A minibinder against a Staphylococcus Lrp/AsnC family regulator

The starting design is a 92-residue minibinder that lays its first helix across a strand and a neighboring helix of its target, an Lrp/AsnC family transcriptional regulator from Staphylococcus.

Target sequence: MPAVRERINKLKDSGIIKNYTIDIDYSALGYDIDIIIEIVIKNNLYKDFKTFIAEQSHVAFCYRISGDSCFLFKARFKTMQDVETFIDILQKYGHTKTHFIFSETV

Starting binder sequence: HPELSPEEREEQRVEIKVQYFAREMYRAAQANDIAKLKKAAADLKKLIPKMSKESLRENYAFFLDLAEEVRGKKEAARILLRIARDLKKAIQ

Here is the predicted structure of the unmutated complex.
Amino acid sequence: MPAVRERINKLKDSGIIKNYTIDIDYSALGYDIDIIIEIVIKNNLYKDFKTFIAEQSHVAFCYRISGDSCFLFKARFKTMQDVETFIDILQKYGHTKTHFIFSETV
Amino acid sequence: HPELSPEEREEQRVEIKVQYFAREMYRAAQANDIAKLKKAAADLKKLIPKMSKESLRENYAFFLDLAEEVRGKKEAARILLRIARDLKKAIQ
């Protein structure tokens, strides 16, 4: 198995392998609701939104995107009330469009 | 961007709940969990009078497609077709 270890090290040294991570079953932790949110940011709130979203531990990722919306992000919630509360908070930053994730296909 | 009116915000809140119950119906139908499917369908039915025409049409099409996808689960498909009919009636 030394040849396998050396091949992995070469992929790491070249930057093809960036990190090691774990795959957490968030549903087992009680986070049964996954949503995708697109948001169009109000004037002069881009930096404030980016700071806010970076502080949210239940946000899985956030991307700046092309098209009609400014950002697209994924968040995990335990309850619908938590979803509604979070969407209410987001109104401060802009207009949101919410998409519930029904299933993961790949 | 203008802030949403109270009516527009209420429509948004209704749509968020509709999507939640549609997700619960999707998951229950795929799992052939009839008890959960019936509960989520009943909850969605309560929202029908508040749904926009666009939301009604989108969900009608969605539940027809889902019923076909799970056609081998006869009771689940039947429940999905029933909610689709309720949605279609409300479009008119």
């Amino acid at each position: 198995m030394p040849a396998v270890r050396e091949r992995i090290n070469k992929l790491k040294d070249s930057g093809i392998i960036k990190n090691y991570t774990i795959d957490i079953d968030y549903s087992a932790l009680g986070y049964d609701i996954d949503i995708i949110i697109e948001i169009v940011i109000k004037n002069n709130l881009y930096k404030d939104f980016k700071t806010f979203i970076a502080e949210q531990s239940h946000v899985a990722f956030c991307y700046r995107i092309s098209g009609d919306s400014c950002f697209l992000f994924k968040a995990r919630f335990k309850t619908m009330q938590d979803v509604e509360t979070f969407i209410d908070i987001l109104q401060k930053y802009g207009h949101t469009k919410t998409h519930f994730i029904f299933s993961e296909t790949v | 961007h203008p802030e949403l009116s109270p009516e527009e915000r209420e429509e948004q809140r209704v749509e968020i709940k509709v999507q939640y119950f549609a997700r619960e119906m999707y998951r229950a139908a795929q799992a052939n969990d009839i008890a959960k499917l019936k509960k989520a369908a009943a909850d969605l039915k309560k929202l029908i009078p508040k749904m926009s025409k666009e939301s009604l049409r989108e969900n009608y099409a969605f539940f027809l497609d889902l019923a076909e996808e799970v056609r081998g689960k006869k009771e689940a498909a039947r429940i999905l077709l029933r909610i689709a009919r309720d949605l279609k009636k409300a479009i008119q």

The binder's opening loop lies against target Val40, Lys42 and His95. Along its first helix, Arg9 and Arg13 pair with target Asp88, while Ile16 and Tyr20 cover a hydrophobic patch around target Met80 and Phe100. Farther on, binder Arg23, Tyr26 and, from the third helix, Phe62 gather around target Phe102.

All structures and outcomes here are computational predictions, not measurements. Each round makes one or more swaps in the binder and compares the result with the baseline, the best design up to that point.

The first round changes asparagine 59 to tryptophan, in the third helix, where the asparagine has no lasting contact with the target. The predicted verdict on binding is favorable, and the variant becomes the baseline. Trp59 rests against target Phe102, and binder Ile16 gains a contact with target Thr98. The large indole probably reaches hydrophobic surface that asparagine is too short and polar to cover.

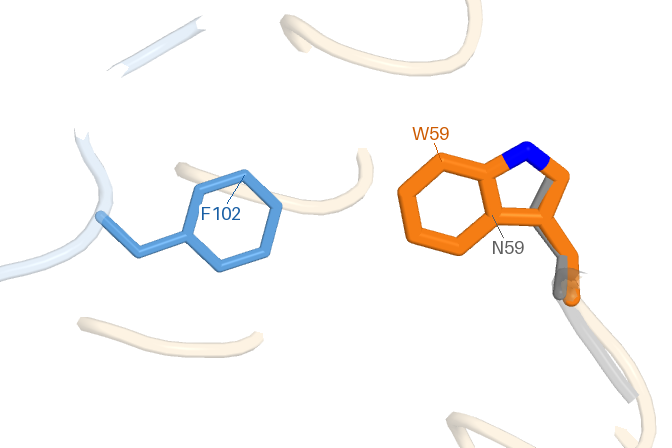
Asparagine 59 to tryptophan beside target Phe102, with the old side chain in gray, the new one in orange and target residues in blue. The close-ups each come from a single predicted structure, whose polar contacts are dashed; a bond that most other predictions lack is treated as absent in the text.

The next round changes arginine 9 to lysine and tyrosine 26 to valine. Arg9 forms a salt bridge with target Asp88 and leans on Gln91; Tyr26 touches target Phe102 and Ser103 and hydrogen-bonds to the serine. The bottom line is much poorer predicted binding, and the baseline stands. Lys9 holds no stable contact, and Val26 keeps only Phe102. Lysine retains the charge but lacks arginine's reach and broad hydrogen-bonding head, while valine has neither ring nor hydroxyl. Either loss could explain the result.

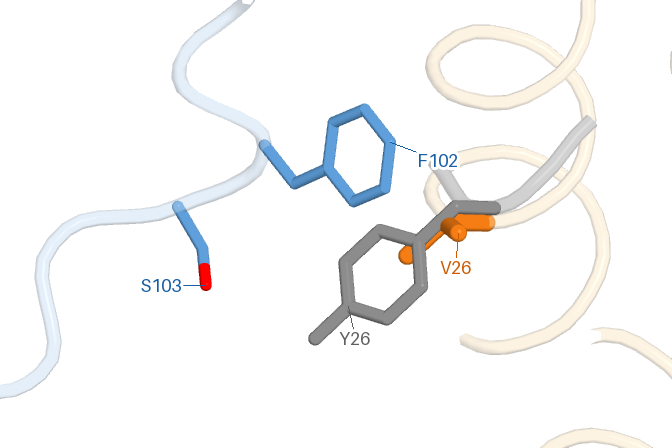
Tyrosine 26 to valine, with target Phe102 and Ser103.

In the opening loop, round three changes glutamate 3 to alanine and leucine 4 to tyrosine. Glu3 makes a salt bridge with target Lys42, and Leu4 lies against target His95. The variant's computed affinity roughly matches the baseline's, and it is not kept. Ala3 gives up the salt bridge, while Tyr4 stays on His95 and adds a hydrogen bond to the backbone of target Thr96. Loss and gain may cancel.

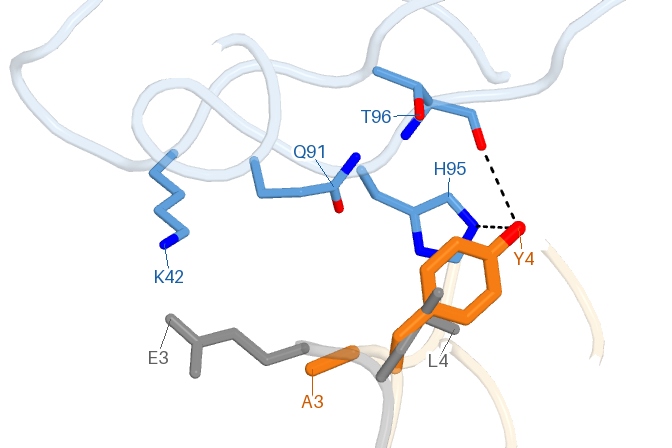
Leucine 4 to tyrosine and glutamate 3 to alanine, with target Lys42, His95 and Thr96.

Round four changes glutamine 19 to methionine, arginine 23 to lysine and tyrosine 26 to histidine. Gln19 hydrogen-bonds to the target backbone at Thr98 and Phe100, Arg23 does so at Asp32 and Ile101, and Tyr26 bonds to target Ser103. Built from the baseline, this variant is predicted to be the weaker binder and is set aside. The new side chains still touch target Phe100 or Phe102, but all those hydrogen bonds vanish. Exposed backbone needs polar partners in the right geometry, and simple contact seems a poor substitute.

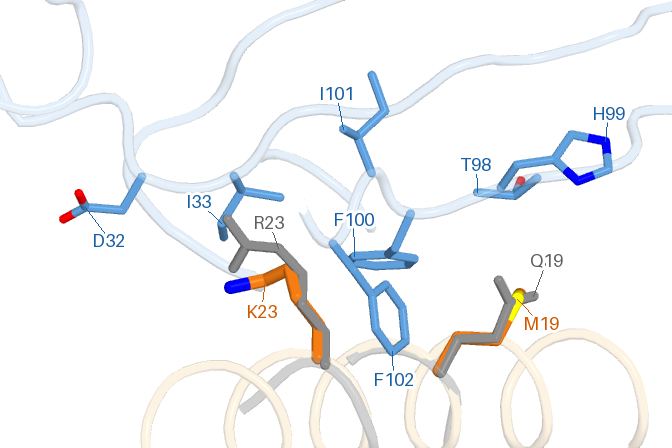
Arginine 23 to lysine and glutamine 19 to methionine, with target Asp32, Thr98, Phe100, Ile101 and Phe102.

Round five changes isoleucine 16 to leucine and glutamine 19 to tryptophan. Ile16 sits among target Met80, Ile87, Thr98 and Phe100, next to Gln19 and its bonds to the target backbone. With these swaps in place, predicted binding is far weaker than for the baseline, and neither is kept. The model cannot place this binder reliably, so there are no new contacts to read. Tryptophan is the more drastic change and may crowd the strand, though this round cannot separate the two.

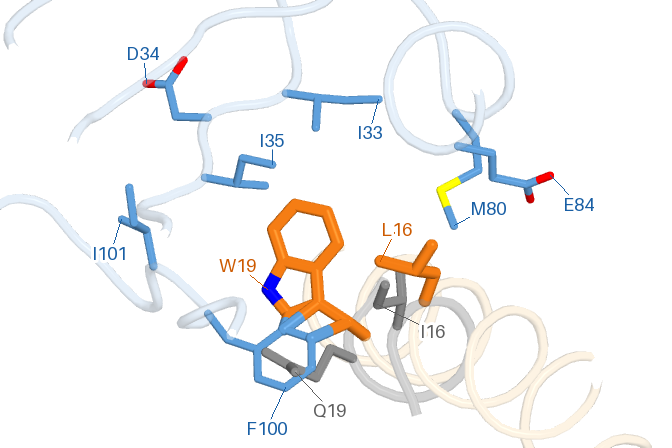
Glutamine 19 to tryptophan and isoleucine 16 to leucine, with target Ile33, Met80, Glu84 and Phe100.

Round six changes arginine 9 to serine, glutamine 12 to arginine and lysine 17 to leucine. Arg9 engages target Asp88 and Gln91, Gln12 hydrogen-bonds to target Thr96 and its backbone, and Lys17 only grazes target Met80 and Glu84. Were these swaps adopted, the target would be expected to be held more weakly, so the baseline stays. Ser9 loses contact and Leu17 remains marginal, while Arg12 takes over Asp88 and Gln91. Moving the arginine thus preserves a salt bridge but sacrifices the bonds to Thr96, a plausible cost.

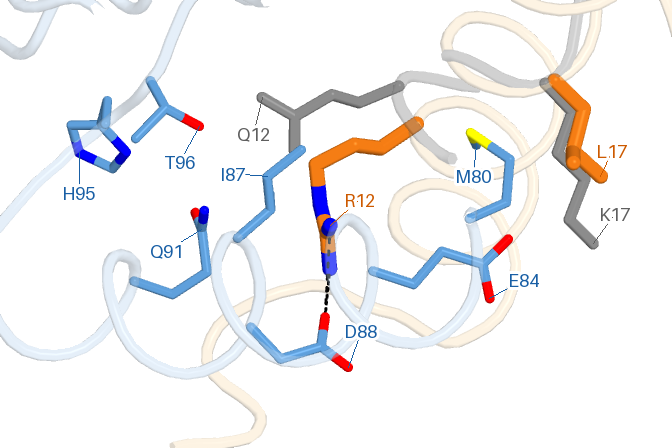
Glutamine 12 to arginine and lysine 17 to leucine, with target Met80, Glu84, Asp88, Gln91 and Thr96.

Round seven changes histidine 1 to proline and glutamate 3 to aspartate. His1 touches target Val40, and Glu3 pairs with target Lys42. For these swaps the computed verdict is favorable, and both enter the baseline. Pro1 nestles against target Val40, Lys42 and His95, Asp3 keeps the salt bridge, and the backbone of binder Pro2 gains a hydrogen bond to His95. A rigid ring and a shorter acid may together seat the loop more snugly.

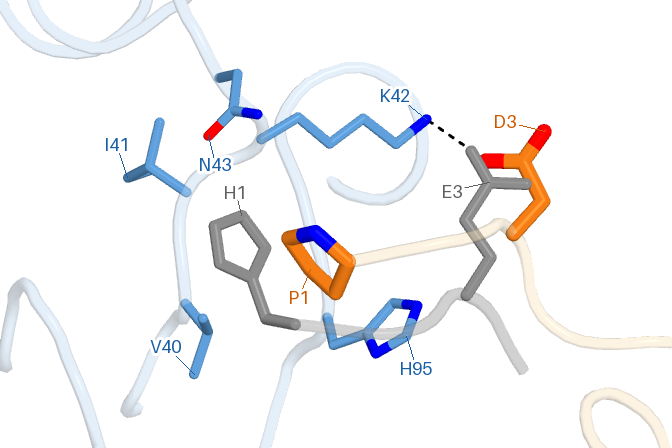
Histidine 1 to proline and glutamate 3 to aspartate, with target Val40, Lys42 and His95.

Round eight changes serine 5 to threonine, isoleucine 16 to leucine and glutamate 24 to asparagine. Ser5 has no lasting target contact, Ile16 touches target Ile87, Thr98 and Phe100, and Glu24 lies near the like charge of target Asp32. The upshot is improved predicted binding, and all three swaps are carried forward. Leu16 keeps Ile87 and Thr98, while Thr5 and Asn24 make no stable contact. Binder Arg27 gains a hydrogen bond to the backbone of target Phe102, although Arg23 loses its bond to target Ile101. Relief of repulsion near Asp32 is a plausible reason, but no swap is tested alone. Leucine is evidently tolerated at 16, which points toward the tryptophan as the trouble in round five.

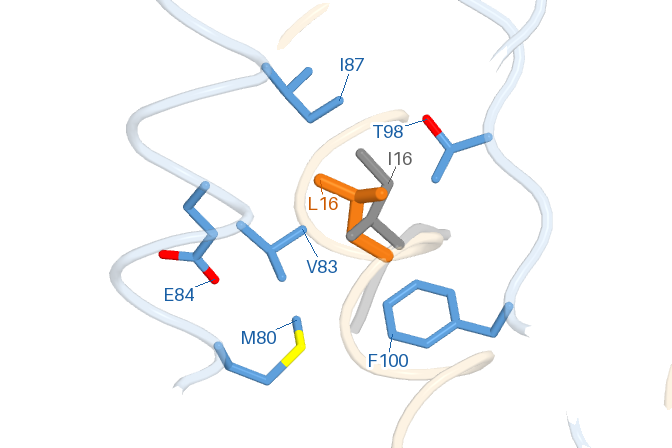
Isoleucine 16 to leucine, with target Met80, Ile87, Thr98 and Phe100.

Round nine changes proline 2 to isoleucine and leucine 4 to phenylalanine. Both old residues meet target His95, Pro2 through a backbone hydrogen bond. Modelled affinity falls relative to the baseline, and the swaps are dropped. Phe4 still touches His95, but Ile2 loses the hydrogen bond, and binder Pro1 lets go of target Val40, Lys42 and His95. The proline at 2 may help hold the loop in shape, or the bulkier phenylalanine may displace it.

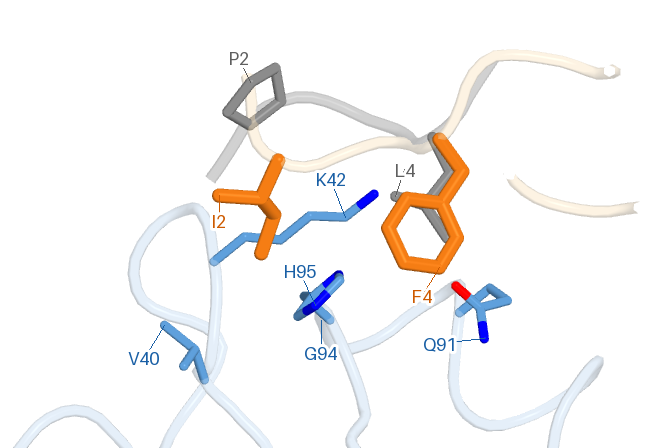
Leucine 4 to phenylalanine and proline 2 to isoleucine, with target Val40, Lys42 and His95.

Round ten changes proline 1 to histidine and leucine 16 to phenylalanine. Pro1 contacts target Val40, Lys42 and His95, and Leu16 contacts target Ile87 and Thr98. This variant is predicted to be much the weaker binder, and the baseline is retained. His1 touches only His95, which binder Pro2 and Leu4 both lose. Phe16 adds target Phe100, yet its ring may be too bulky here, and the loosened loop probably costs as well.

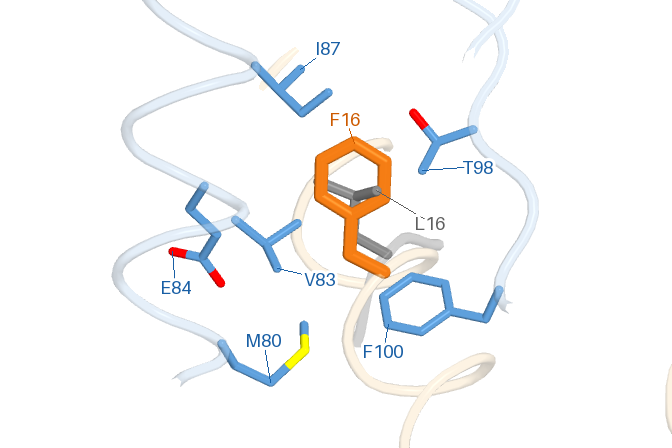
Leucine 16 to phenylalanine, with target Met80, Ile87, Thr98 and Phe100.

Round eleven changes arginine 23 to glutamate, arginine 27 to valine and phenylalanine 62 to isoleucine. In the baseline both arginines form salt bridges with target Asp32, and all three residues contact target Phe102, Arg27 through that residue's backbone. With these swaps, computed binding is far weaker, and they are discarded. Glu23 keeps only Phe102, while Val27 and Ile62 lose touch with the target. Removing Asp32's partners, bringing an acid near it and uncovering part of Phe102 could all contribute.

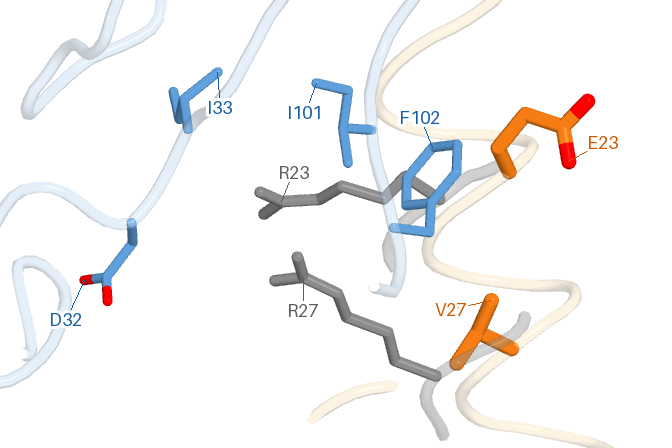
Arginine 23 to glutamate and arginine 27 to valine, with target Asp32 and Phe102.

Round twelve changes arginine 9 to lysine and arginine 27 to glutamine. These arginines pair with target Asp88 and Asp32, respectively. Adopting the swaps would be expected to weaken the hold on the target, so the baseline is unchanged. Lys9 again finds no stable partner, and Gln27 keeps the bond to the backbone of target Phe102 but cannot form a salt bridge. Binder Gln12 also shifts from target Thr96 to Gln91. The lost charge pairs are the likely cause.

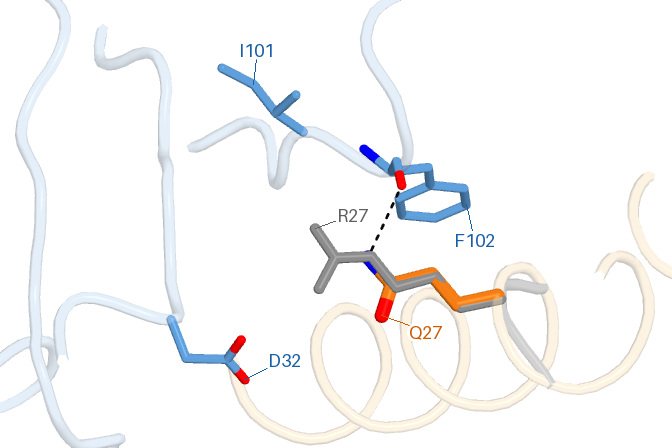
Arginine 27 to glutamine, with target Asp32, Ile101 and Phe102.

Round thirteen changes glutamine 12 to arginine and alanine 22 to serine. Gln12 hydrogen-bonds to target Thr96, and Ala22 just brushes target Phe102. The predicted verdict is unfavorable, and neither swap is kept. Ser22 stays peripheral, while Arg12 leaves Thr96 for target Ile87 and Asp88. Binder Arg13 in turn moves from Asp88 to target Glu84. As in round six, arginine at 12 seems to trade a useful hydrogen bond for an acid that the baseline already pairs with.

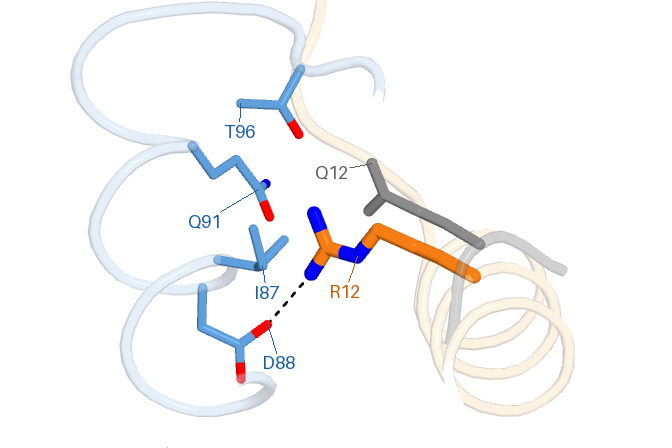
Glutamine 12 to arginine, with target Ile87, Asp88, Gln91 and Thr96.

Round fourteen changes alanine 22 to tyrosine and arginine 23 to tryptophan. Ala22 lies at the fringe of target Phe102, while Arg23 bonds to both the side chain and backbone of target Asp32. The net result is poorer predicted binding, and the baseline stands. Tyr22 reaches Phe102, and Trp23 spreads over target Asp32, Ile33, Phe100 and Phe102. However, the bonds from position 23 to Asp32 disappear, as does binder Arg27's bond to Phe102. The added aromatic surface apparently does not repay these polar losses.

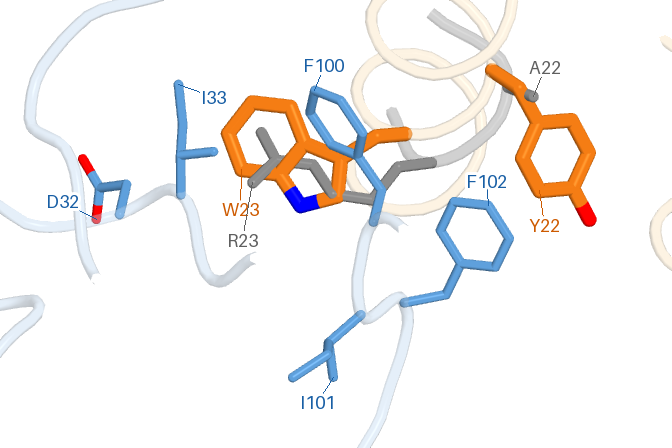
Arginine 23 to tryptophan and alanine 22 to tyrosine, with target Asp32, Ile33, Phe100 and Phe102.

Round fifteen changes leucine 16 to phenylalanine, tyrosine 20 to methionine and phenylalanine 62 to leucine. Leu16 touches target Ile87 and Thr98, Tyr20 spans target Ile33, Met80 and Phe100, and Phe62 rests on target Phe102. Computed affinity drops far below the baseline's, and the variant is set aside. Phe16 shifts to target Val83, Glu84 and Phe100, Met20 keeps only Met80, and Leu62 stays on Phe102. Binder Arg13 and Arg23 lose their salt bridges, suggesting that the reshaped hydrophobic center unseats the helix.

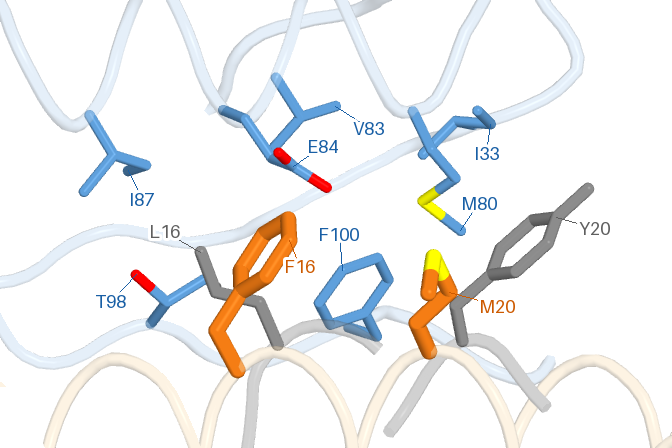
Leucine 16 to phenylalanine and tyrosine 20 to methionine, with target Ile33, Met80, Val83, Glu84, Ile87 and Phe100.

Round sixteen changes proline 1 to tyrosine and arginine 27 to serine. Pro1 lies against target Val40, Lys42 and His95, and Arg27 bonds to target Asp32 and the backbone of Phe102. This variant is modelled as the weaker binder and is not kept. Tyr1 retains Val40 and His95 but misses Lys42, and Ser27 makes no lasting contact. Serine is probably too short to replace either of the arginine's bonds, though the loop change may share the cost.

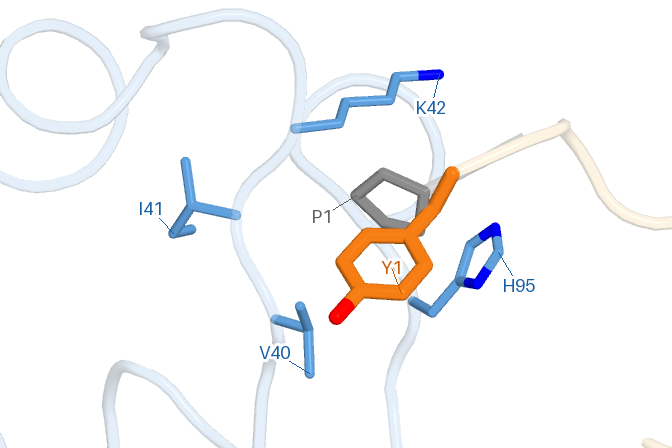
Proline 1 to tyrosine, with target Val40, Lys42 and His95.

The best design overall is the one from round eight, carrying Pro1, Asp3, Thr5, Leu16, Asn24 and Trp59. It is predicted to bind far better than the start, and its interface is modelled with confidence.

Final binder sequence: PPDLTPEEREEQRVELKVQYFARNMYRAAQANDIAKLKKAAADLKKLIPKMSKESLREWYAFFLDLAEEVRGKKEAARILLRIARDLKKAIQ

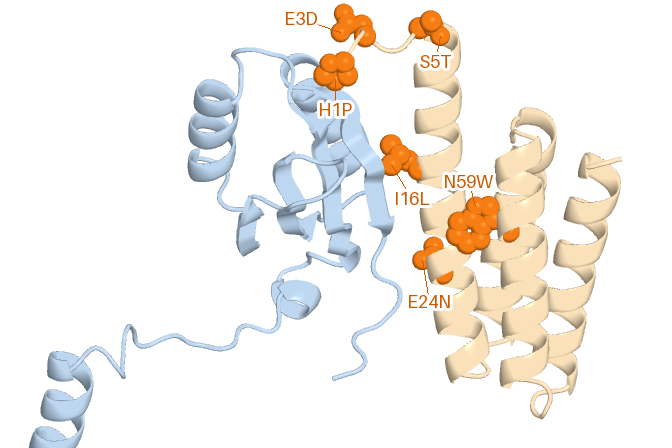
The final complex, with the target in pale blue, the binder in pale orange and side chains that differ from the start as orange spheres.

For this target, the predictions favor a hydrophobic center flanked by well-placed polar groups, although most swaps were tested in combination and individual roles remain inferences. The center suits leucine or isoleucine at binder position 16 and tyrosine at 20, covering the patch around target Met80, Ile87 and Phe100. Target Phe102 suits a surround of aromatic rings from binder Tyr26, Trp59 and Phe62; of these, tryptophan at 59 is the only one whose predicted benefit is shown in isolation.

The favored polar pattern has binder arginines at 9 and 13 facing target Asp88, arginines at 23 and 27 facing target Asp32, and a neutral residue at 24. Binder glutamines at 12 and 19 supply hydrogen bonds to target Thr96 and the nearby backbone. In the opening loop, prolines at 1 and 2 and a short acid at 3 suit target Val40, His95 and Lys42. The predictions argue against replacing the arginines at 9, 23 or 27, even with lysine where that was tried, against arginine at 12, against acids near target Asp32, and against bulky rings at 16, 19 or 23.